# Mutations in a nanobody directed at a Caulobacter DUF3768 protein

The target was a DUF3768 domain-containing protein from an unclassified Caulobacter, possibly a single domain of it: MALTRRVAAVAQLNDEHRAYPGPGWVLSAGVEALGAERRAAITLAVKAYDAFGVDADPIGERSFGAFEAAGCRLVWVIEYYDLNYQHGSLNPGDPRVTRRLLKVMLAEEYRPGVRR

The starting binder was a 125-residue nanobody (VHH): QVQLVESGGGSVQAGGSLRLSCAASGYTSSIYAMGWFRQAPGKEREGVAALITSDGSTYYADSVKGRFTVSLDNAKNTVYLQMNSLKPEDTALYYCAARRNSLPVTINVNIYQYWGQGTQVTVSA

Modelled complex:
């Protein structure tokens, strides 16, 4: 079905993006403050994340995960933007019009719209 | 690592001007971009203006283009927002933000890492 195929394409692109830490990954201020050793452990944990299930990933996009690493409660999330990172992507399943941003943050920092 | 403190907010009548300042402290040499954001009551925080610290590239929201200017004083680690021809619709709590990631110049709220406490701007009709 077209919707299921779209979700699978998005999930595959998300998996590919998560496999390769690099310019498309951003660490929060709280994660950056933890020091190089703990940041490296967190990076490895995000790459190895596999706790996708109906409760954790009900849509199946594989775009979010909550986990523990380096003594911290953490989340990672993938966001989809246009090529200039100004607005949301018109088609997250199409890398020709999409830039992915993977954010890794402390669980307490994951509160969009509230800064506390 | 990085602390941001805004100042310069206040009340002004429509058509007036204000200049906001944001003093950055801490590991400021690692800052790649800075920007201004605003949040009106009951609305989501939105981007206003941003600049790349190394080359001065800027980006403005359409709603403020031609009226607002973002600038940086590297010697003082301070970014400014000059706001001219103010409208009641500009009323909001204005936040300074900074990021270390090397993404292009943008006013996208979601890529900024460090945030100030905000300074209130109120524009009367």
């Amino acid at each position: 079905m077209a919707l299921t195929r779209r979700v699978a394409a998005v999930a595959q692109l998300n998996d590919e993006h998560r496999a390769y830490p690099g310019p498309g990954w951003v660490l929060s201020a709280g994660v950056e403050a933890l020091g190089a050793e703990r940041r490296a452990a967190i990076t490895l944990a995000v790459k190895a994340y596999d706790a996708f299930g109906v409760d954790a990933d009900p849509i199946g996009e594989r775009s979010f995960g909550a986990f523990e690493a380096a003594g911290c409660r953490l989340v990672w999330v993938i966001e989809y933007y246009d090529l200039n990172y100004q607005h949301g992507s018109l088609n997250p399943g199409d890398p020709r019009v999409t830039r992915r941003l993977l954010k890794v943050m402390l669980a307490e920092e994951y509160r969009p719209g509230v800064r506390r | 690592q990085v602390q941001l403190v805004e100042s310069g907010g206040g009340s002004v009548q429509a058509g007036g001007s204000l200049r906001l300042s944001c003093a950055a402290s801490g590991y400021t040499s690692s800052i790649y971009a800075m920007g201004w954001f605003r949040q009106a009551p009951g609305k989501e925080r939105e981007g206003v203006a941003a600049l790349i610290t190394s080359d001065g590239s800027t980006y403005y929201a359409d709603s403020v283009k031609g009226r607002f200017t973002v600038s940086l004083d590297n010697a003082k680690n301070t970014v400014y927002l000059q706001m001219n021809s103010l409208k009641p619709e500009d009323t909001a709590l204005y936040y300074c933000a900074a990021r270390r990631n090397s993404l292009p110049v943008t006013i996208n709220v979601n890529i900024y890492q460090y945030w100030g406490q905000g300074t209130q701007v109120t524009v009367s009709a």

The site spanned target strands (Val26, Leu27, Glu79, Tyr81, Leu101, Lys103), a helical patch (Ala29, Glu32) and a loop (Tyr85, Gln86). The nanobody engaged it through CDR3, joined by Tyr59 of CDR2. Residues were numbered sequentially along each chain, not by an antibody scheme.

All structures and binding effects described here were predicted by computation, not measured. Each mutant was built on and compared with the baseline, the best design up to that point.

## Tyr59→Phe and Leu103→Tyr

Combining Tyr59→Phe with Leu103→Tyr was predicted to be very harmful. In the baseline, Tyr59 lay against target Gln86 and Leu103 against target Tyr85. The mutant had no reliable binding pose, so the effect of removing one hydroxyl could not be separated from that of adding a bulky ring.

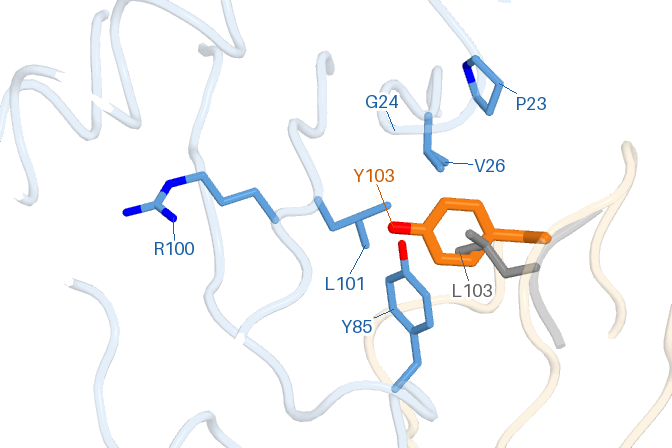
Leu103→Tyr overlaid on the baseline pose near target Pro23, Val26, Tyr85 and Leu101, with the old side chain gray, the new one orange and target residues blue. The close-ups each come from a single predicted structure, whose polar contacts are dashed; the text follows the consensus of the predictions, so the two can differ.

## Ile111→Val

With Ile111→Val in CDR3, the modelled interface improved. Both side chains touched target Leu101, and binder Thr106 gained contact with target Tyr85. Valine keeps the branched, hydrophobic character with one carbon fewer, which may have let the loop settle more closely. This mutant became the baseline.

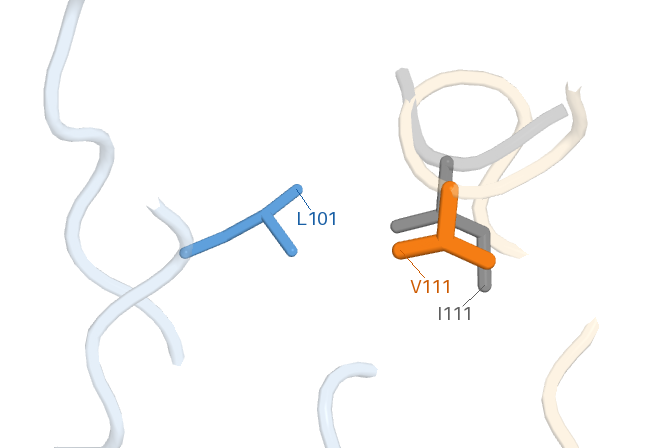
Ile111→Val beside target Leu101.

## Ala33→Gly and Arg100→Thr

The mutant carrying Ala33→Gly and Arg100→Thr scored above the baseline. Binder position 33, in CDR1, made no stable target contact in either form. In CDR3, the salt bridge from Arg100 to target Glu32 gave way to a hydrogen bond and close packing from threonine. A short, less flexible donor may have suited this glutamate, although the glycine could also have contributed indirectly. Both mutations were kept.

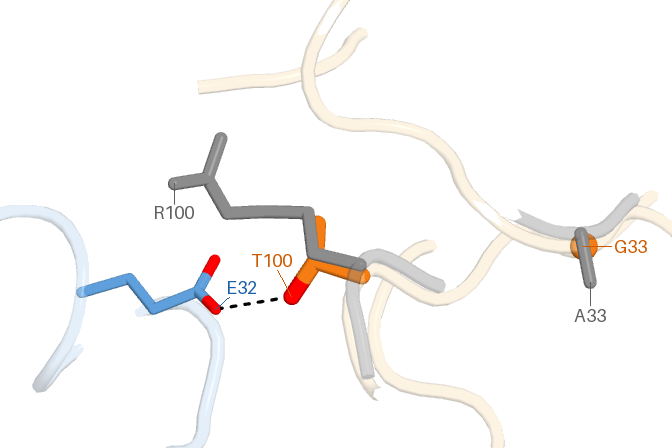
Arg100→Thr and Ala33→Gly, shown with target Glu32.

## Thr100→Ala and Tyr114→Phe

Thr100→Ala together with Tyr114→Phe was expected to give a much weaker binder. Each mutation removed a hydroxyl that had hydrogen-bonded to target Glu32. Ala100 disengaged, while Phe114 still rested on target Ala29. Binder Gln113 also lost its bond to Glu32, Asn110 its backbone bond to target Lys103, and Gln1 its contact with target Ala33. Stripping the carboxylate of its partners was a likely cause, and the baseline stood.

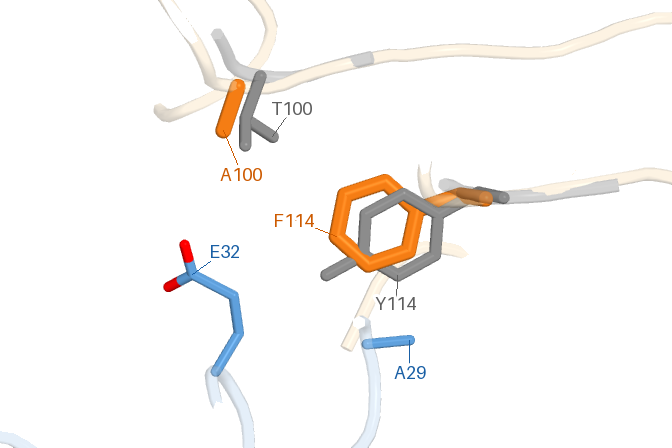
Tyr114→Phe and Thr100→Ala near target Ala29 and Glu32.

## Asn108→Tyr

Asn108→Tyr was predicted to be severely damaging. The asparagine, midway along CDR3, had fitted against target Tyr81 and hydrogen-bonded to the backbone of target Tyr85. No dependable pose emerged for the mutant. A large ring probably could not reproduce the fit of the compact amide.

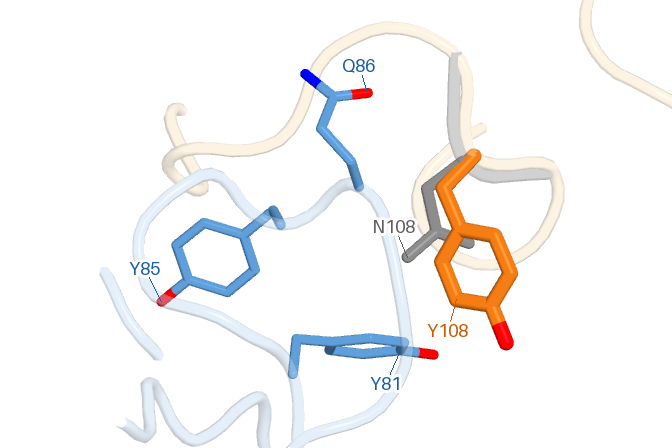
Asn108→Tyr superimposed on the baseline pose, with target Tyr81, Tyr85 and Gln86.

## Thr100→Ser and Val111→Ile

Pairing Thr100→Ser with Val111→Ile gave a mutant that scored below the baseline. Serine preserved the hydrogen bond to target Glu32 but, lacking threonine's methyl group, lost the packing. Isoleucine made fuller contact with target Leu101, which valine only grazed in this baseline. Since isoleucine had already compared poorly with valine, the decline could not be assigned to serine alone.

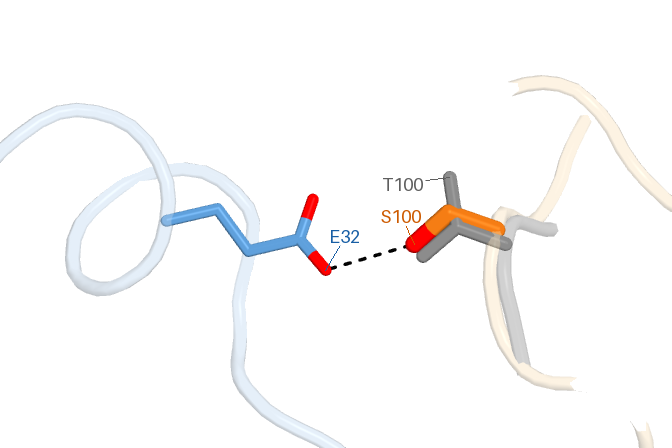
Thr100→Ser next to target Glu32.

## Leu103→Asn and Val105→Pro

The modelled interface deteriorated sharply with Leu103→Asn and Val105→Pro. Leucine's hydrophobic contacts with target Tyr85 and Leu101 were replaced by a backbone hydrogen bond to target Arg99. Pro105 retained the backbone bond to target Gln86. Elsewhere, binder Thr100 and Gln113 loosened their hold on target Glu32, and Asn108 came off target Tyr81. Either the lost hydrophobic packing or proline's rigidity may have displaced the loop.

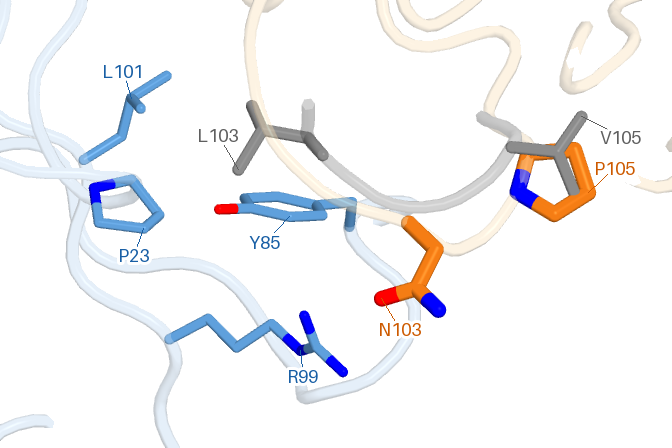
Leu103→Asn and Val105→Pro with target Pro23, Tyr85, Arg99 and Leu101.

## Tyr59→Ser and Tyr114→Phe

A much weaker binder was expected from Tyr59→Ser plus Tyr114→Phe. The short serine scarcely reached target Gln86, and Phe114 stayed on target Ala29 without bonding to Glu32. Binder Thr100 also left Glu32, and Ile107 lost its backbone bond to Gln86. Although Asn110 gained contact with target Glu79, two separate anchoring points appeared to have weakened.

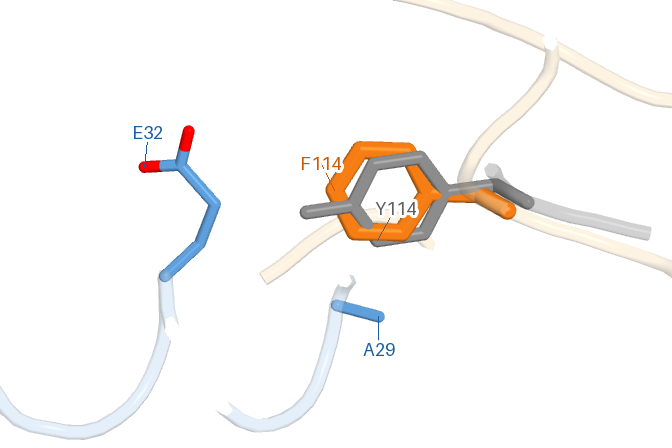
Tyr114→Phe alongside target Ala29 and Glu32.

## Tyr59→Ser and Val111→Tyr

Tyr59→Ser with Val111→Tyr scored far below the baseline. The mutant could not be placed on the target with confidence. Serine removed the ring that had met target Gln86, while tyrosine added bulk near target Leu101, where the smaller valine had outperformed isoleucine. Either could have been responsible.

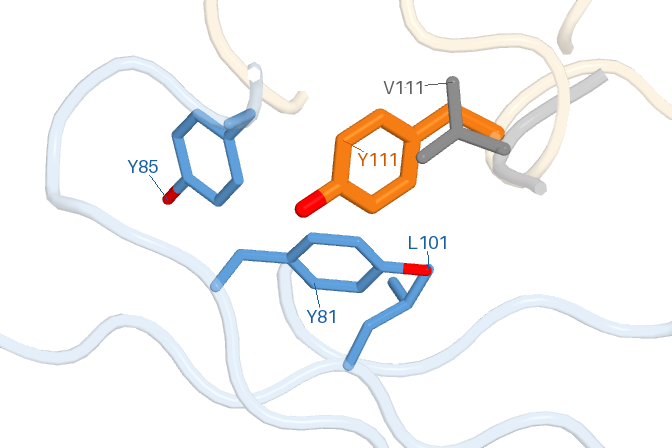
Val111→Tyr near target Tyr81, Tyr85 and Leu101.

## Asn108→Trp

Asn108→Trp was predicted to be highly damaging. The indole hydrogen-bonded to target Tyr81 and lay against Tyr81, Gln86 and His87, and binder Val111 also reached Tyr81. However, the bond to the target Tyr85 backbone disappeared. So did binder Asn110's bond to Tyr81, Thr100's packing on target Glu32 and Gln113's on target Val26. Together with the tyrosine mutant, this suggested that bulk at position 108 disturbed the wider fit, even when it added local contacts.

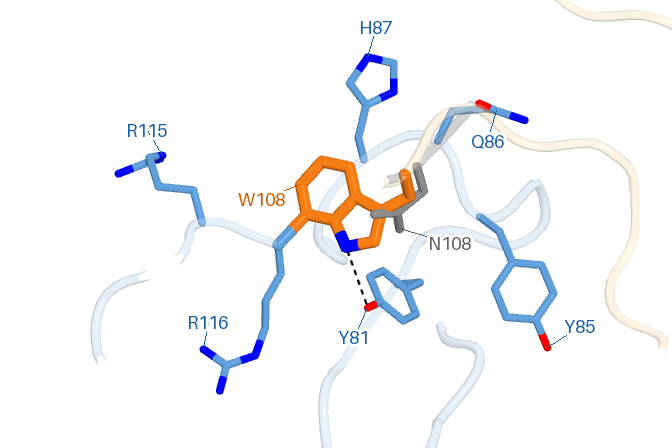
Asn108→Trp among target Tyr81, Tyr85, Gln86 and His87.

## Leu103→Phe

On its own, Leu103→Phe was predicted to be very harmful. Leucine had nestled against target Tyr85 and Leu101, whereas phenylalanine yielded no credible pose. Hydrophobicity alone was apparently insufficient. With the earlier tyrosine and asparagine mutants, the result pointed to a need for leucine's size and aliphatic shape.

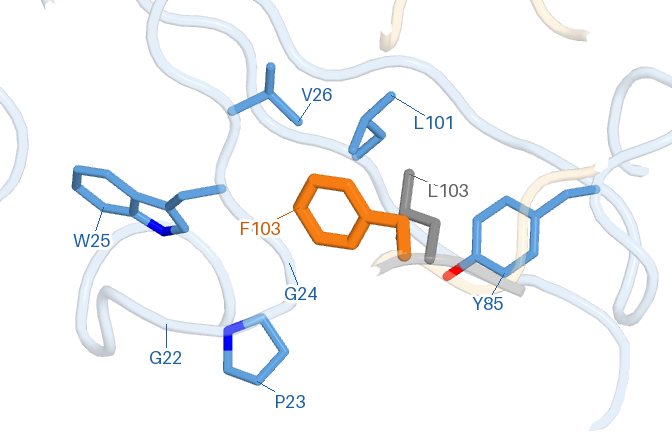
Leu103→Phe with target Pro23, Val26, Tyr85 and Leu101.

## Ile52→Leu and Asn110→Glu

Ile52→Leu and Asn110→Glu were jointly predicted to be advantageous. Position 52, in CDR2, had no lasting target contact before or after. Asn110 had hydrogen-bonded to target Tyr81 and, through the backbone, to target Lys103. Glutamate instead formed a salt bridge with Lys103 and packed against target Tyr81 and Glu79. These contacts may have outweighed repulsion from the like-charged Glu79, though neither mutation was tested alone. Both entered the baseline.

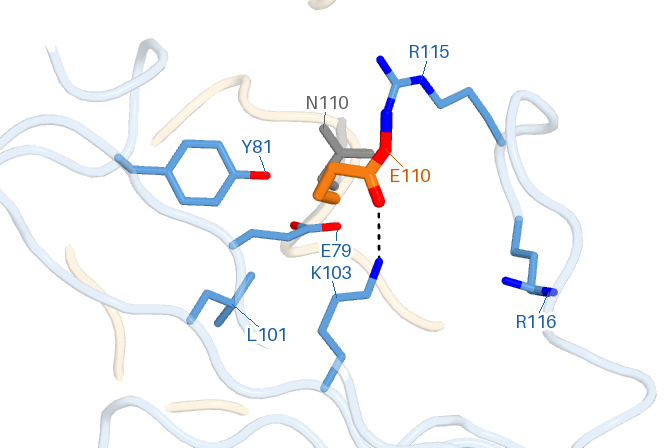
Asn110→Glu with target Glu79, Tyr81 and Lys103.

## Ser102→Met and Tyr114→Gly

After Ser102→Met and Tyr114→Gly, the modelled interface deteriorated markedly. Methionine, like serine, only brushed target Pro23. Glycine gave up both the ring on target Ala29 and the hydroxyl bonded to target Glu32. Binder Thr100 and Asn101 lost target Glu32 and Val26, respectively, while Leu103 and Thr106 gained packing on target Pro23 and Tyr85. As in both Phe114 mutants, the group of contacts around Glu32 came apart, implicating the tyrosine without isolating its effect.

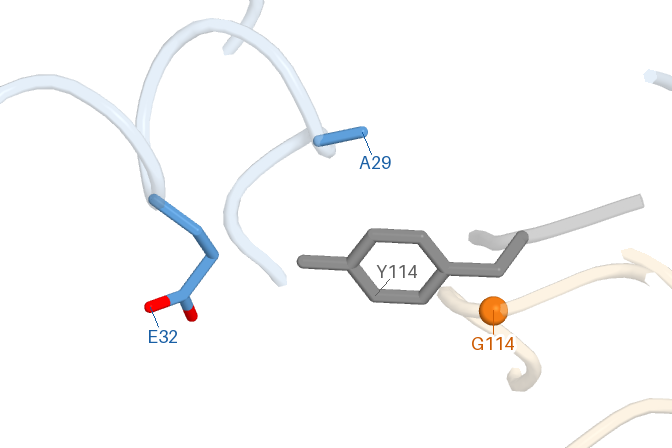
Tyr114→Gly near target Ala29 and Glu32.

## Asn101→Met and Gln113→Met

The Asn101→Met, Gln113→Met mutant was expected to be a far weaker binder. Both original CDR3 residues touched target Val26, and Gln113 also hydrogen-bonded to target Glu32 and the Leu27 backbone. No trustworthy pose was obtained. Methionine cannot replace an amide's hydrogen bonds, which offered a plausible explanation, but the two mutations were not separated.

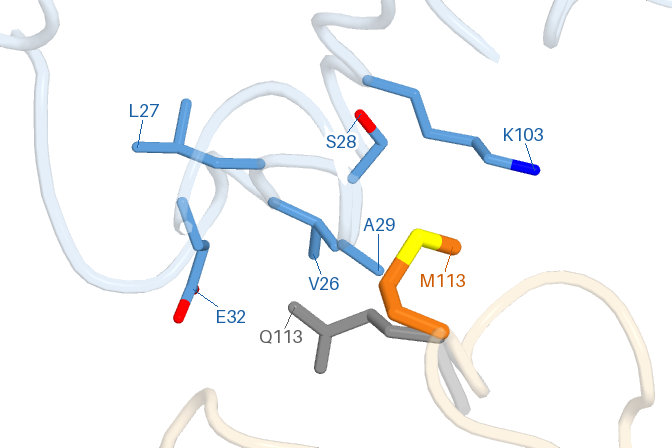
Gln113→Met with target Val26, Leu27 and Glu32.

## Thr100→Ile and Tyr112→Arg

Thr100→Ile accompanied by Tyr112→Arg scored far below the baseline. The mutant's pose was unresolved. Isoleucine retained threonine's branching but lacked the hydroxyl that bonded to target Glu32. Binder Tyr112 had made no consistent target contact, so the contacts did not explain any effect of the arginine.

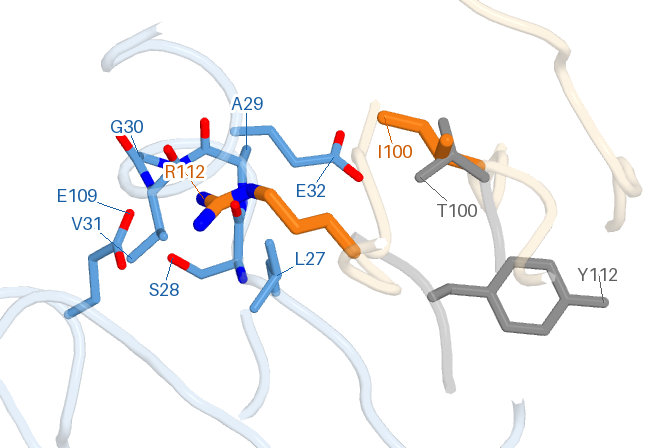
Thr100→Ile and Tyr112→Arg overlaid on the baseline pose, with target Leu27, Ala29, Glu32 and Glu109.

## Ile107→Gln

Ile107→Gln in CDR3 was predicted to be strongly harmful. The backbone hydrogen bond to target Gln86 persisted, and only the packing of binder Glu110 on target Glu79 was lost. This small change did not account for so large an effect. The hydrophobic isoleucine may have supported the loop's own shape.

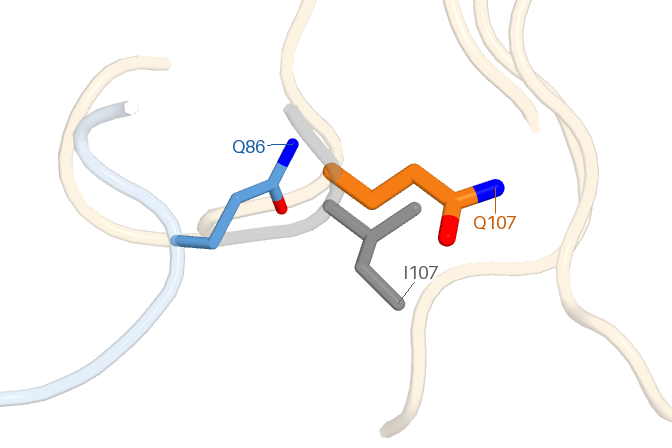
Ile107→Gln beside target Gln86.

## Final design

The best design carried Ala33→Gly, Ile52→Leu, Arg100→Thr, Asn110→Glu and Ile111→Val: QVQLVESGGGSVQAGGSLRLSCAASGYTSSIYGMGWFRQAPGKEREGVAALLTSDGSTYYADSVKGRFTVSLDNAKNTVYLQMNSLKPEDTALYYCAARTNSLPVTINVEVYQYWGQGTQVTVSA

It scored far above the starting nanobody, and its interface was predicted with confidence. It also placed binder Val109 against target Arg115, and framework Trp115 against target Arg116.

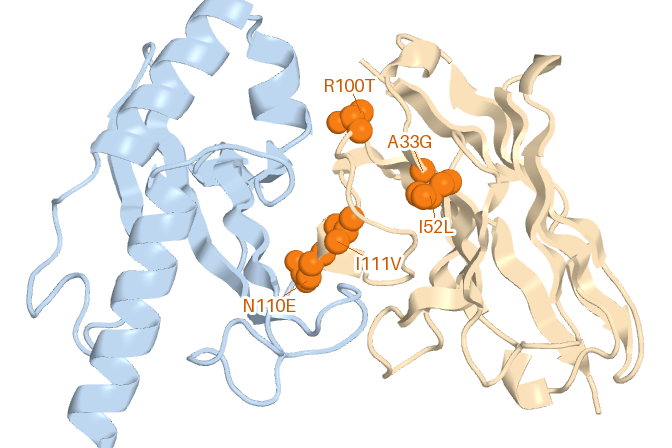
The final complex, with the target pale blue, the binder pale orange and side chains that differ from the start as orange spheres.

## What the predictions favored

Around target Glu32, the predictions favored hydrogen-bond donors: a compact threonine at binder position 100, glutamine at 113 and tyrosine at 114, whose ring also covered target Ala29. Binder Asn101 and Gln113 met target Val26. Every mutant that removed one of these donors fared much worse, although each carried a second mutation.

Along the target's Tyr85–Gln86 loop, the favored binder kept Leu103 and Pro104 for packing, backbone hydrogen bonds from Val105 and Ile107, and the small polar side chains of Thr106 and Asn108. Tyr59 flanked Gln86, though it was never varied alone. Near the target strands, the best design used glutamate at 110 to pair with Lys103, and valine was preferred to isoleucine at 111.

The clearest changes to avoid, each tested singly, were phenylalanine at 103, large aromatic residues at 108 and polar glutamine at 107. Overall, the predictions rewarded closely fitting side chains that preserved CDR3's hydrogen bonds to target Glu32 and the Tyr85–Gln86 loop.